Fitting a minibinder to a helical face of a STAS domain

The site posed a problem of mixed chemistry. Its helices presented nonpolar side chains, including methionines, leucines and a valine, alongside charged and polar ones. A binder had to cover the oily surface while accommodating groups that are costly to take out of water. The target was a STAS domain-containing protein from a Poribacteria bacterium.

Target sequence: MTTTIRLAGGVPILEPKGKIIGPTGDQLKERLVSEIADAQTSCVLINFEHVYRIDSTGMGALVMVYIEVKRRGGRIGIINVGTKIRSLIVRTQLITLFQYFQDEDAAVAALSNIVNENKPYVQS

Starting binder, 78 residues: SRERRRLFRRAFRRLRRIVRKYRLSPEDAEELYDLFFNISSGILREAGGDVEALREGHRVLIRRLSLAAREARRAAEQ

Predicted complex (target, then binder):
Amino acid sequence: MTTTIRLAGGVPILEPKGKIIGPTGDQLKERLVSEIADAQTSCVLINFEHVYRIDSTGMGALVMVYIEVKRRGGRIGIINVGTKIRSLIVRTQLITLFQYFQDEDAAVAALSNIVNENKPYVQS
Amino acid sequence: SRERRRLFRRAFRRLRRIVRKYRLSPEDAEELYDLFFNISSGILREAGGDVEALREGHRVLIRRLSLAAREARRAAEQ
Repeated sequence: MTTTIRLAGGVPILEPKGKIIGPTGDQLKERLVSEIADAQTSCVLINFEHVYRIDSTGMGALVMVYIEVKRRGGRIGIINVGTKIRSLIVRTQLITLFQYFQDEDAAVAALSNIVNENKPYVQS
Repeated sequence: SRERRRLFRRAFRRLRRIVRKYRLSPEDAEELYDLFFNISSGILREAGGDVEALREGHRVLIRRLSLAAREARRAAEQ
């Protein structure tokens, strides 16, 4: 599994490819925490377009990603969640931990506004 | 560690109370137990030695599973 990282509108976008299970969930968490720290932002977007499987252990990793982002006052947006993965997230009621967007443009617009409002150096 | 086991056992006791509260079928209860054990395993691994993160992760998990149990009860009554 690989994870591509890019920036749009000041928002880090993580694009994991493959499965989010046990060890690959660890990799996703480590990448996300590093990007939040480096960008000094509390908001991130995860693009699930190329994720074809997540198991319950991977869901545990996503809970811990949420905890870390929440500690920093931030939010996790998600886009392109396939039907099977969406069903698991809804069934476990973990969907309310993440903010769903229709597409990347909508997510970046919403998350950029939060980043700008929460910049620690300039009060908004 | 003792604190990790204690937190796990506390969360599991809360899950048992939730299963009783919503009078879930054996099938629905088994699904919630399976979800708890597997998701908790991920939380335990990712928290490492961070006890506060571990505590909060299990609190989040139990709150979500309580919502899932309520939904399972509602669906069974439809």

The binder met the target mainly through its second and third helices. Each trial altered the template, meaning the best design up to that point. All structures and binding outcomes here were computed, and none was measured.

Trial 1 made the substitution R64L, and the binder carrying it was predicted to bind far better than the starting template. In helix 3, R64 had lain against the target's Q93, L94 and L97 and hydrogen-bonded to T96. Leucine gave up that bond but kept Q93 and L97. Elsewhere, binder E56 formed a salt bridge with target R71, and binder V60 reached target Y66. A compact nonpolar side chain probably suited this leucine-rich patch better than a partly buried charge. R64L was carried forward.

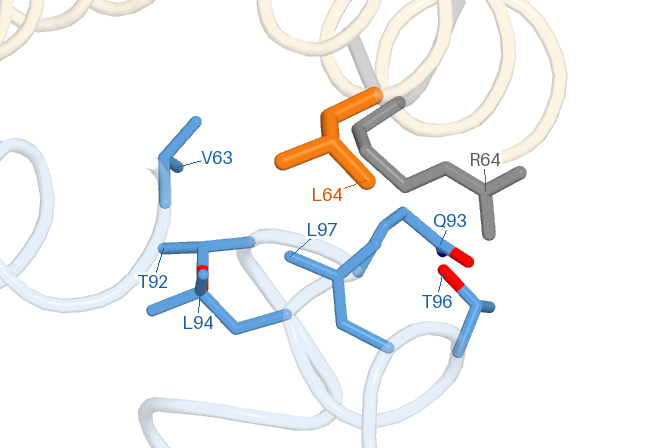
R64L near target Q93, L94, T96 and L97, with the old side chain in gray, the new one in orange and target residues in blue. In every panel, a dashed line is a polar contact in that particular model; the discussion ignores those that don't recur across predictions.

In trial 2, the R45Y variant lost heavily to the template on predicted affinity. R45, in helix 2, had formed a salt bridge with the target's D26. The variant could not be placed reliably on the target, so its contacts were unknown. A rigid aromatic ring may have been hard to accommodate there.

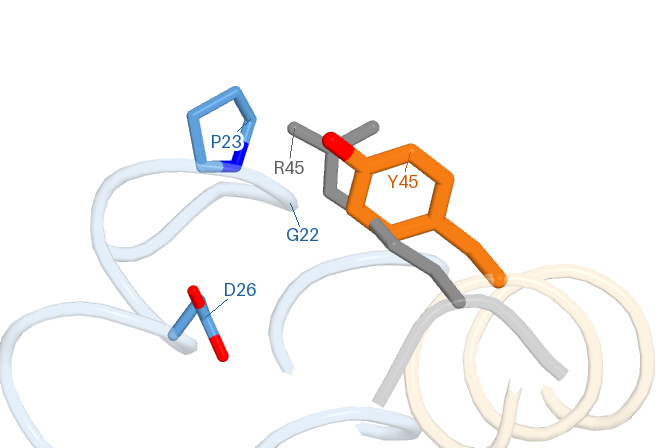
R45Y beside target G22, P23 and D26.

In trial 3, D50E appeared to leave modelled binding about where it was. D50, in the loop between helices 2 and 3, had only grazed the target's R71. Glutamate kept the charge and added reach, yet found no lasting partner. The template stayed as it was.

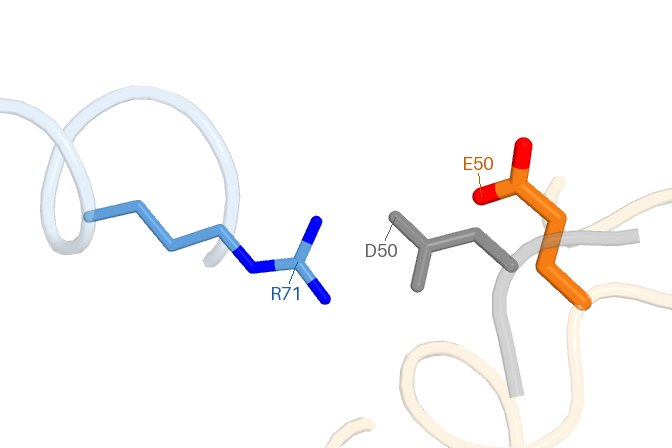
D50E near target R71.

Carrying E56Q in trial 4, the binder was predicted to bind worse than the template. E56, in helix 3, had rested on the target's I67 and paired with R71. Glutamine, similar in shape but neutral, kept I67 and lost the salt bridge. This suggested that negative charge was useful here, and E56 stayed.

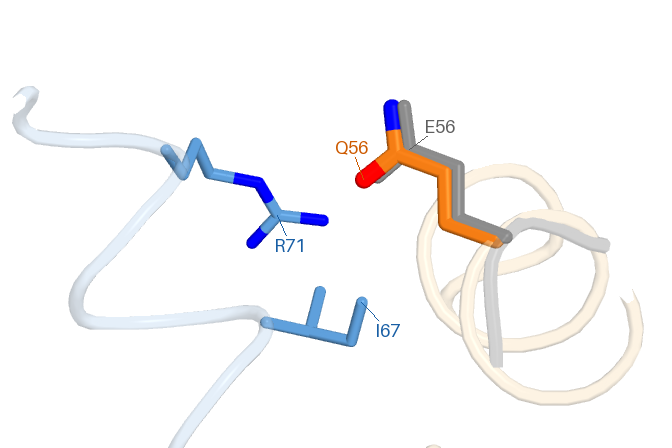
E56Q with target I67 and R71.

Trial 5 introduced L64F, and this variant fell far behind the template on predicted affinity. L64 had sat against the target's Q93 and L97, whereas the phenylalanine variant yielded no trustworthy bound structure. Both side chains are nonpolar, so the larger, flatter ring was the likely difficulty.

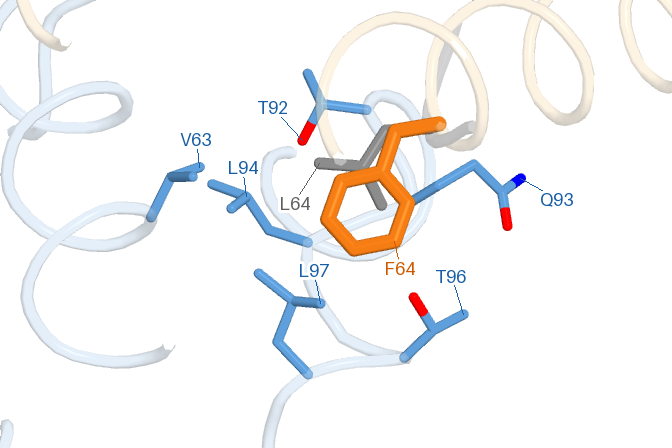
L64F near target Q93, L94 and L97, with the variant laid onto the earlier design's pose.

Trial 6 combined L64F with E71M, which appeared to leave the modelled binder far worse at binding. In the template's helix 3, L64 lay on the target's Q93 and L97, and E71 just brushed Q93. Again, no dependable placement emerged. L64F alone had fared similarly, so the trial showed only that methionine did not rescue it. Neither substitution was kept.

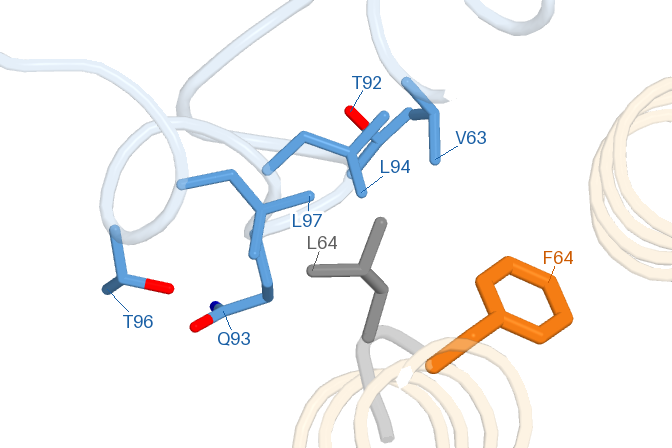
L64F near target V63, T92, Q93, L94, T96 and L97.

Carrying both N38G and E52D in trial 7, the binder was predicted to bind far better than the template. N38, in helix 2, had pressed against the target's S56, while glycine only skimmed S56 and T57. In helix 3, binder residue 52 was at the fringe of target R71 before and after. Binder E56 lost its salt bridge to R71. Trimming side chains may have let the helices settle more comfortably, but the contacts did not explain the gain, and neither substitution could be credited alone. Both joined the template.

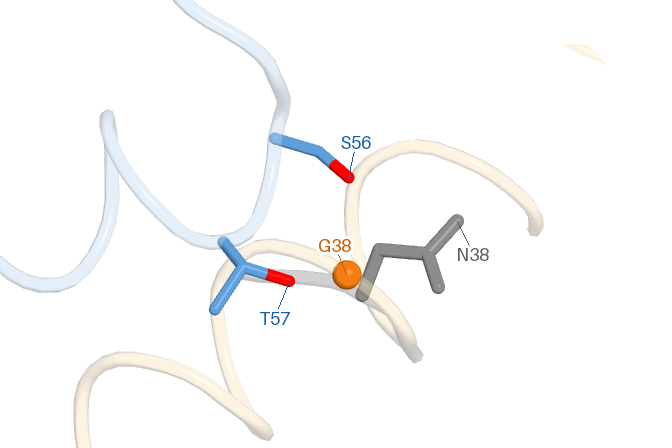
N38G beside target S56 and T57.

In trial 8, the L54I variant roughly tied with the template on predicted affinity. Neither leucine nor isoleucine at this helix 3 position held a contact with the target, so exchanging the isomers had little to alter at the interface. L54 remained.

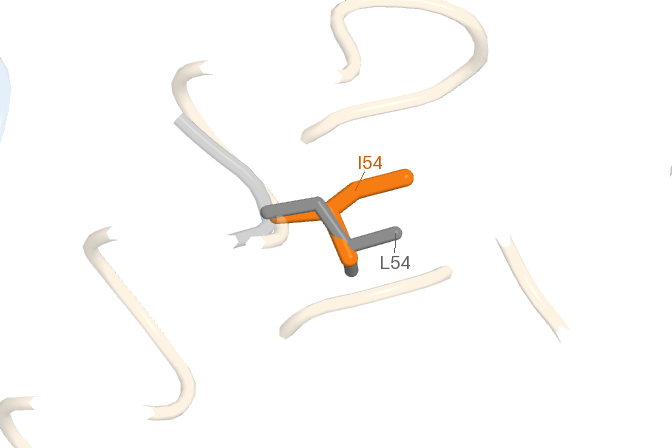
L54I, with no target residue close enough to be drawn.

In trial 9, E56I appeared to leave the binder far worse at binding in the model. Isoleucine touched the target's I67, as glutamate had, but contacts shifted elsewhere. Binder E31, L35 and V60 lost target R91, T92 and L97, respectively. Binder E46 gained a salt bridge to target K29, and binder A47 and L64 reached target M64 and T96. The template already lacked the E56 bridge to R71, so breaking it could not be the cause. Since both neutral replacements had fared worse, the charge may have helped orient the binder more generally, with isoleucine's branching adding strain. E56 was retained.

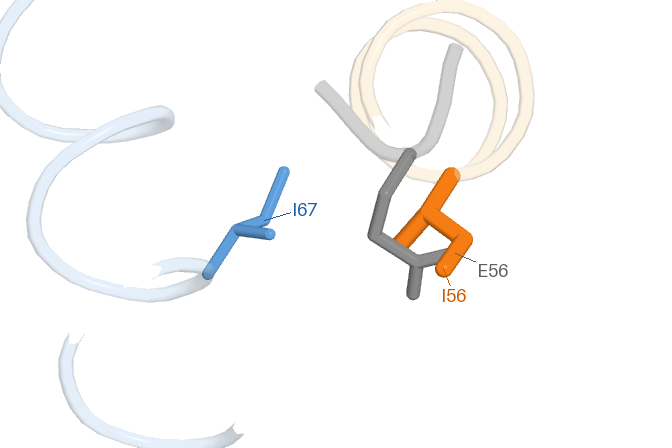
E56I next to target I67.

Carrying E71R in trial 10, the binder was expected to bind much like the template. Glutamate had brushed the target's Q93, and arginine made similarly faint contact with V90, R91 and Q93. Binder R63 also came near the like-charged target K70. Position 71 seemed too peripheral for a charge reversal to matter much, and the template was unchanged.

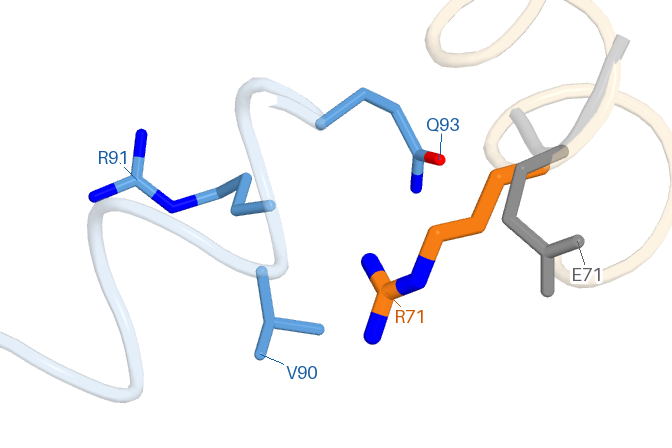
E71R near target V90, R91 and Q93.

Trial 11 tested L67M, which came out about level with the template on predicted affinity. L67, in helix 3, had leaned on the target's Q93. The longer, more flexible methionine also reached T96, and binder E56 paired with target K70. These additions brought no evident benefit, and L67 stayed.

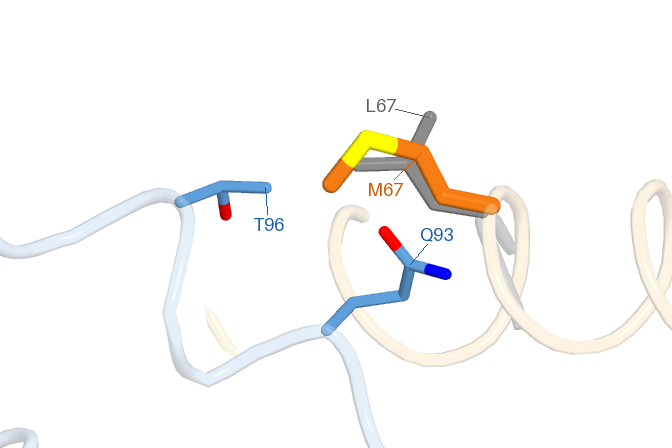
L67M with target Q93 and T96.

In trial 12, R45I appeared to leave modelled binding no better or worse. Arginine had lain along the target's G22 and D26, while isoleucine scarcely reached D26. Positive charge therefore seemed dispensable, which pointed to the ring as the more likely trouble with R45Y. The template kept R45.

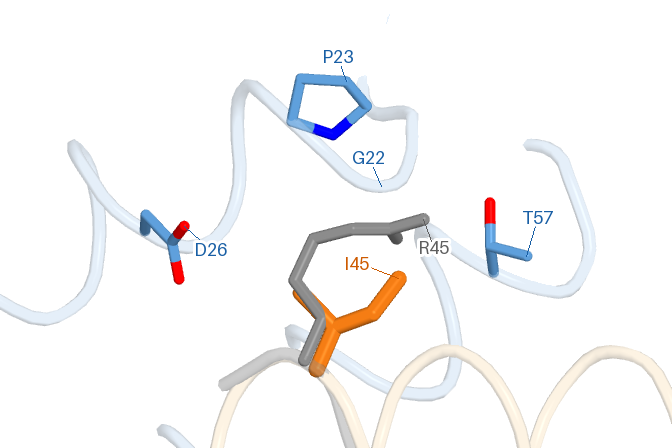
R45I near target G22, P23, D26 and T57.

Carrying I43V in trial 13, the binder was predicted to bind about as well as the template. I43, in helix 2, had covered the target's G60, V63 and M64, and valine covered the same residues despite being a carbon shorter. Binder R63 again approached target K70. Either branched nonpolar side chain seemed to suit this patch, and I43 remained.

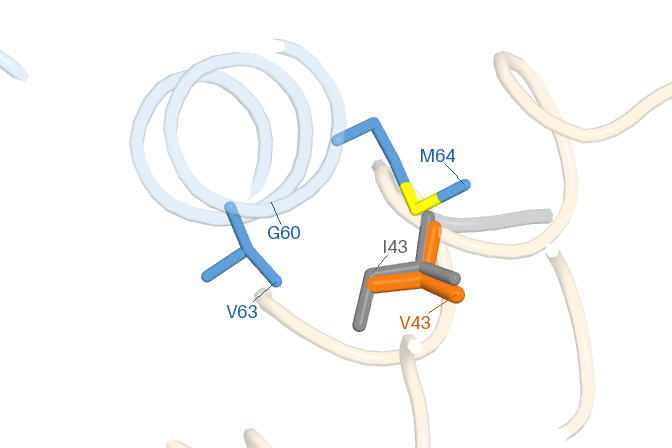
I43V against target G60, V63 and M64.

In trial 14, the L67R variant approximately matched the template on predicted affinity. Arginine preserved leucine's packing against the target's Q93 and added a hydrogen bond to it. Such a bond may have merely replaced bonds to water. The substitution was not adopted.

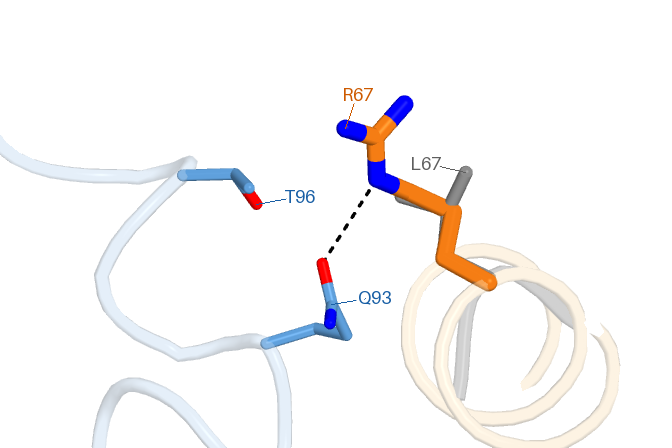
L67R beside target Q93 and T96.

In trial 15, E46A appeared to leave the modelled binder better at binding. E46, in helix 2, had touched the target's D26, A61 and M64 and hydrogen-bonded to the backbone of D26, placing its negative charge near that of the aspartate. Alanine kept M64 and made a backbone hydrogen bond to target K29. Relief of charge repulsion probably outweighed the lost contacts. E46A entered the template.

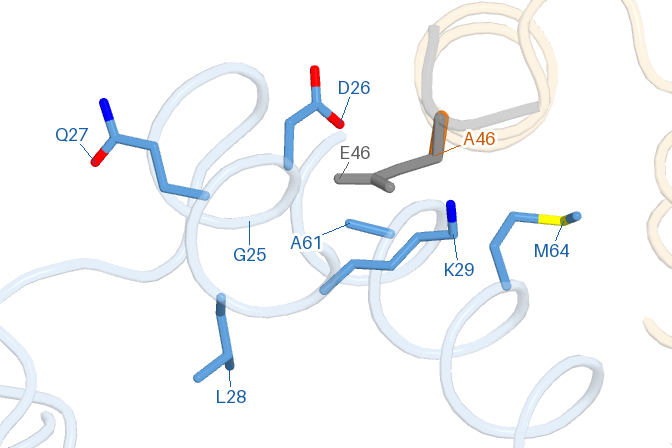
E46A among target D26, K29, A61 and M64.

Carrying L35A and A46G in trial 16, the binder was predicted to bind much as the template did. Shortening L35 in helix 2 removed its contact with the target's T92. Glycine at 46 lost target M64 but kept the backbone bond to K29. Like alanine, it placed no charge beside target D26. The separate effects could not be resolved, and neither substitution was kept.

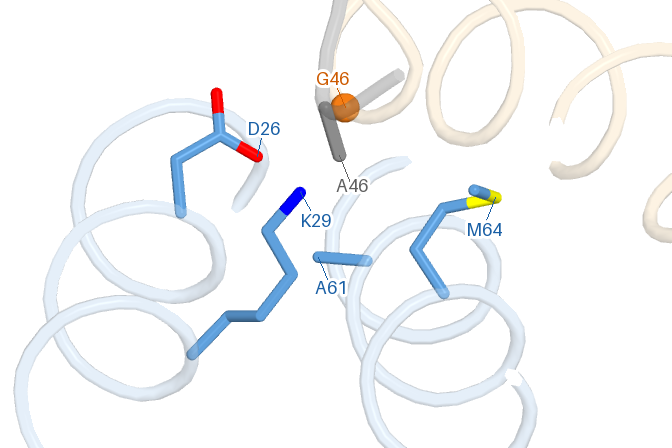
A46G near target D26, K29, A61 and M64.

The best design overall came from trial 15 and carried N38G, E46A, E52D and R64L. It had a confidently modelled interface and was predicted to bind far better than the starting binder.

Final sequence: SRERRRLFRRAFRRLRRIVRKYRLSPEDAEELYDLFFGISSGILRAAGGDVDALREGHRVLIRLLSLAAREARRAAEQ

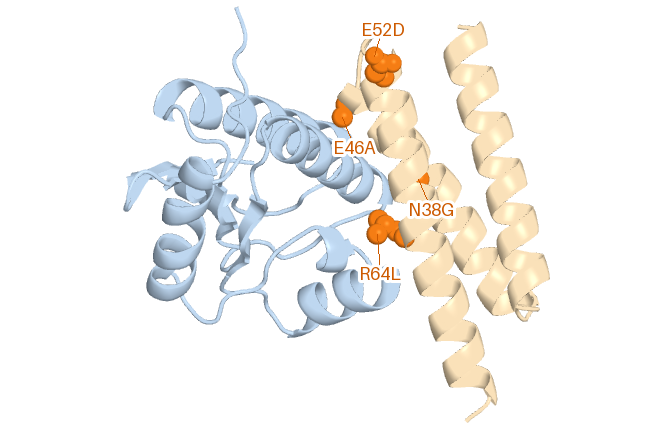
The final complex, with the target in pale blue, the binder in pale orange and side chains that differ from the start as orange spheres.

For this target, the predictions favored a nonpolar center built from moderately sized side chains. Binder I39 lay on target S56 and M59, isoleucine or valine at 43 covered G60, V63 and M64, and binder V60 met V63, Y66 and L97. At binder position 64, facing target Q93, L94 and L97, leucine was strongly preferred to arginine or phenylalanine. I39 and V60 were never varied, so their importance rested on contacts alone.

Around that center, the predictions favored a small, uncharged residue at binder position 46, near target D26, and glutamate at 56, beside target I67. G38 and D52 were supported only as a pair. Binder E31 and D50 formed salt bridges with target R91 and R71 in the final model, though neither bridge was shown to be necessary. Binder positions 50, 54, 67 and 71 tolerated the replacements made there singly. The choices to avoid, by these predictions, were the aromatic rings tried at 45 and 64, a charged side chain at 64, an acid at 46, and glutamine or isoleucine at 56.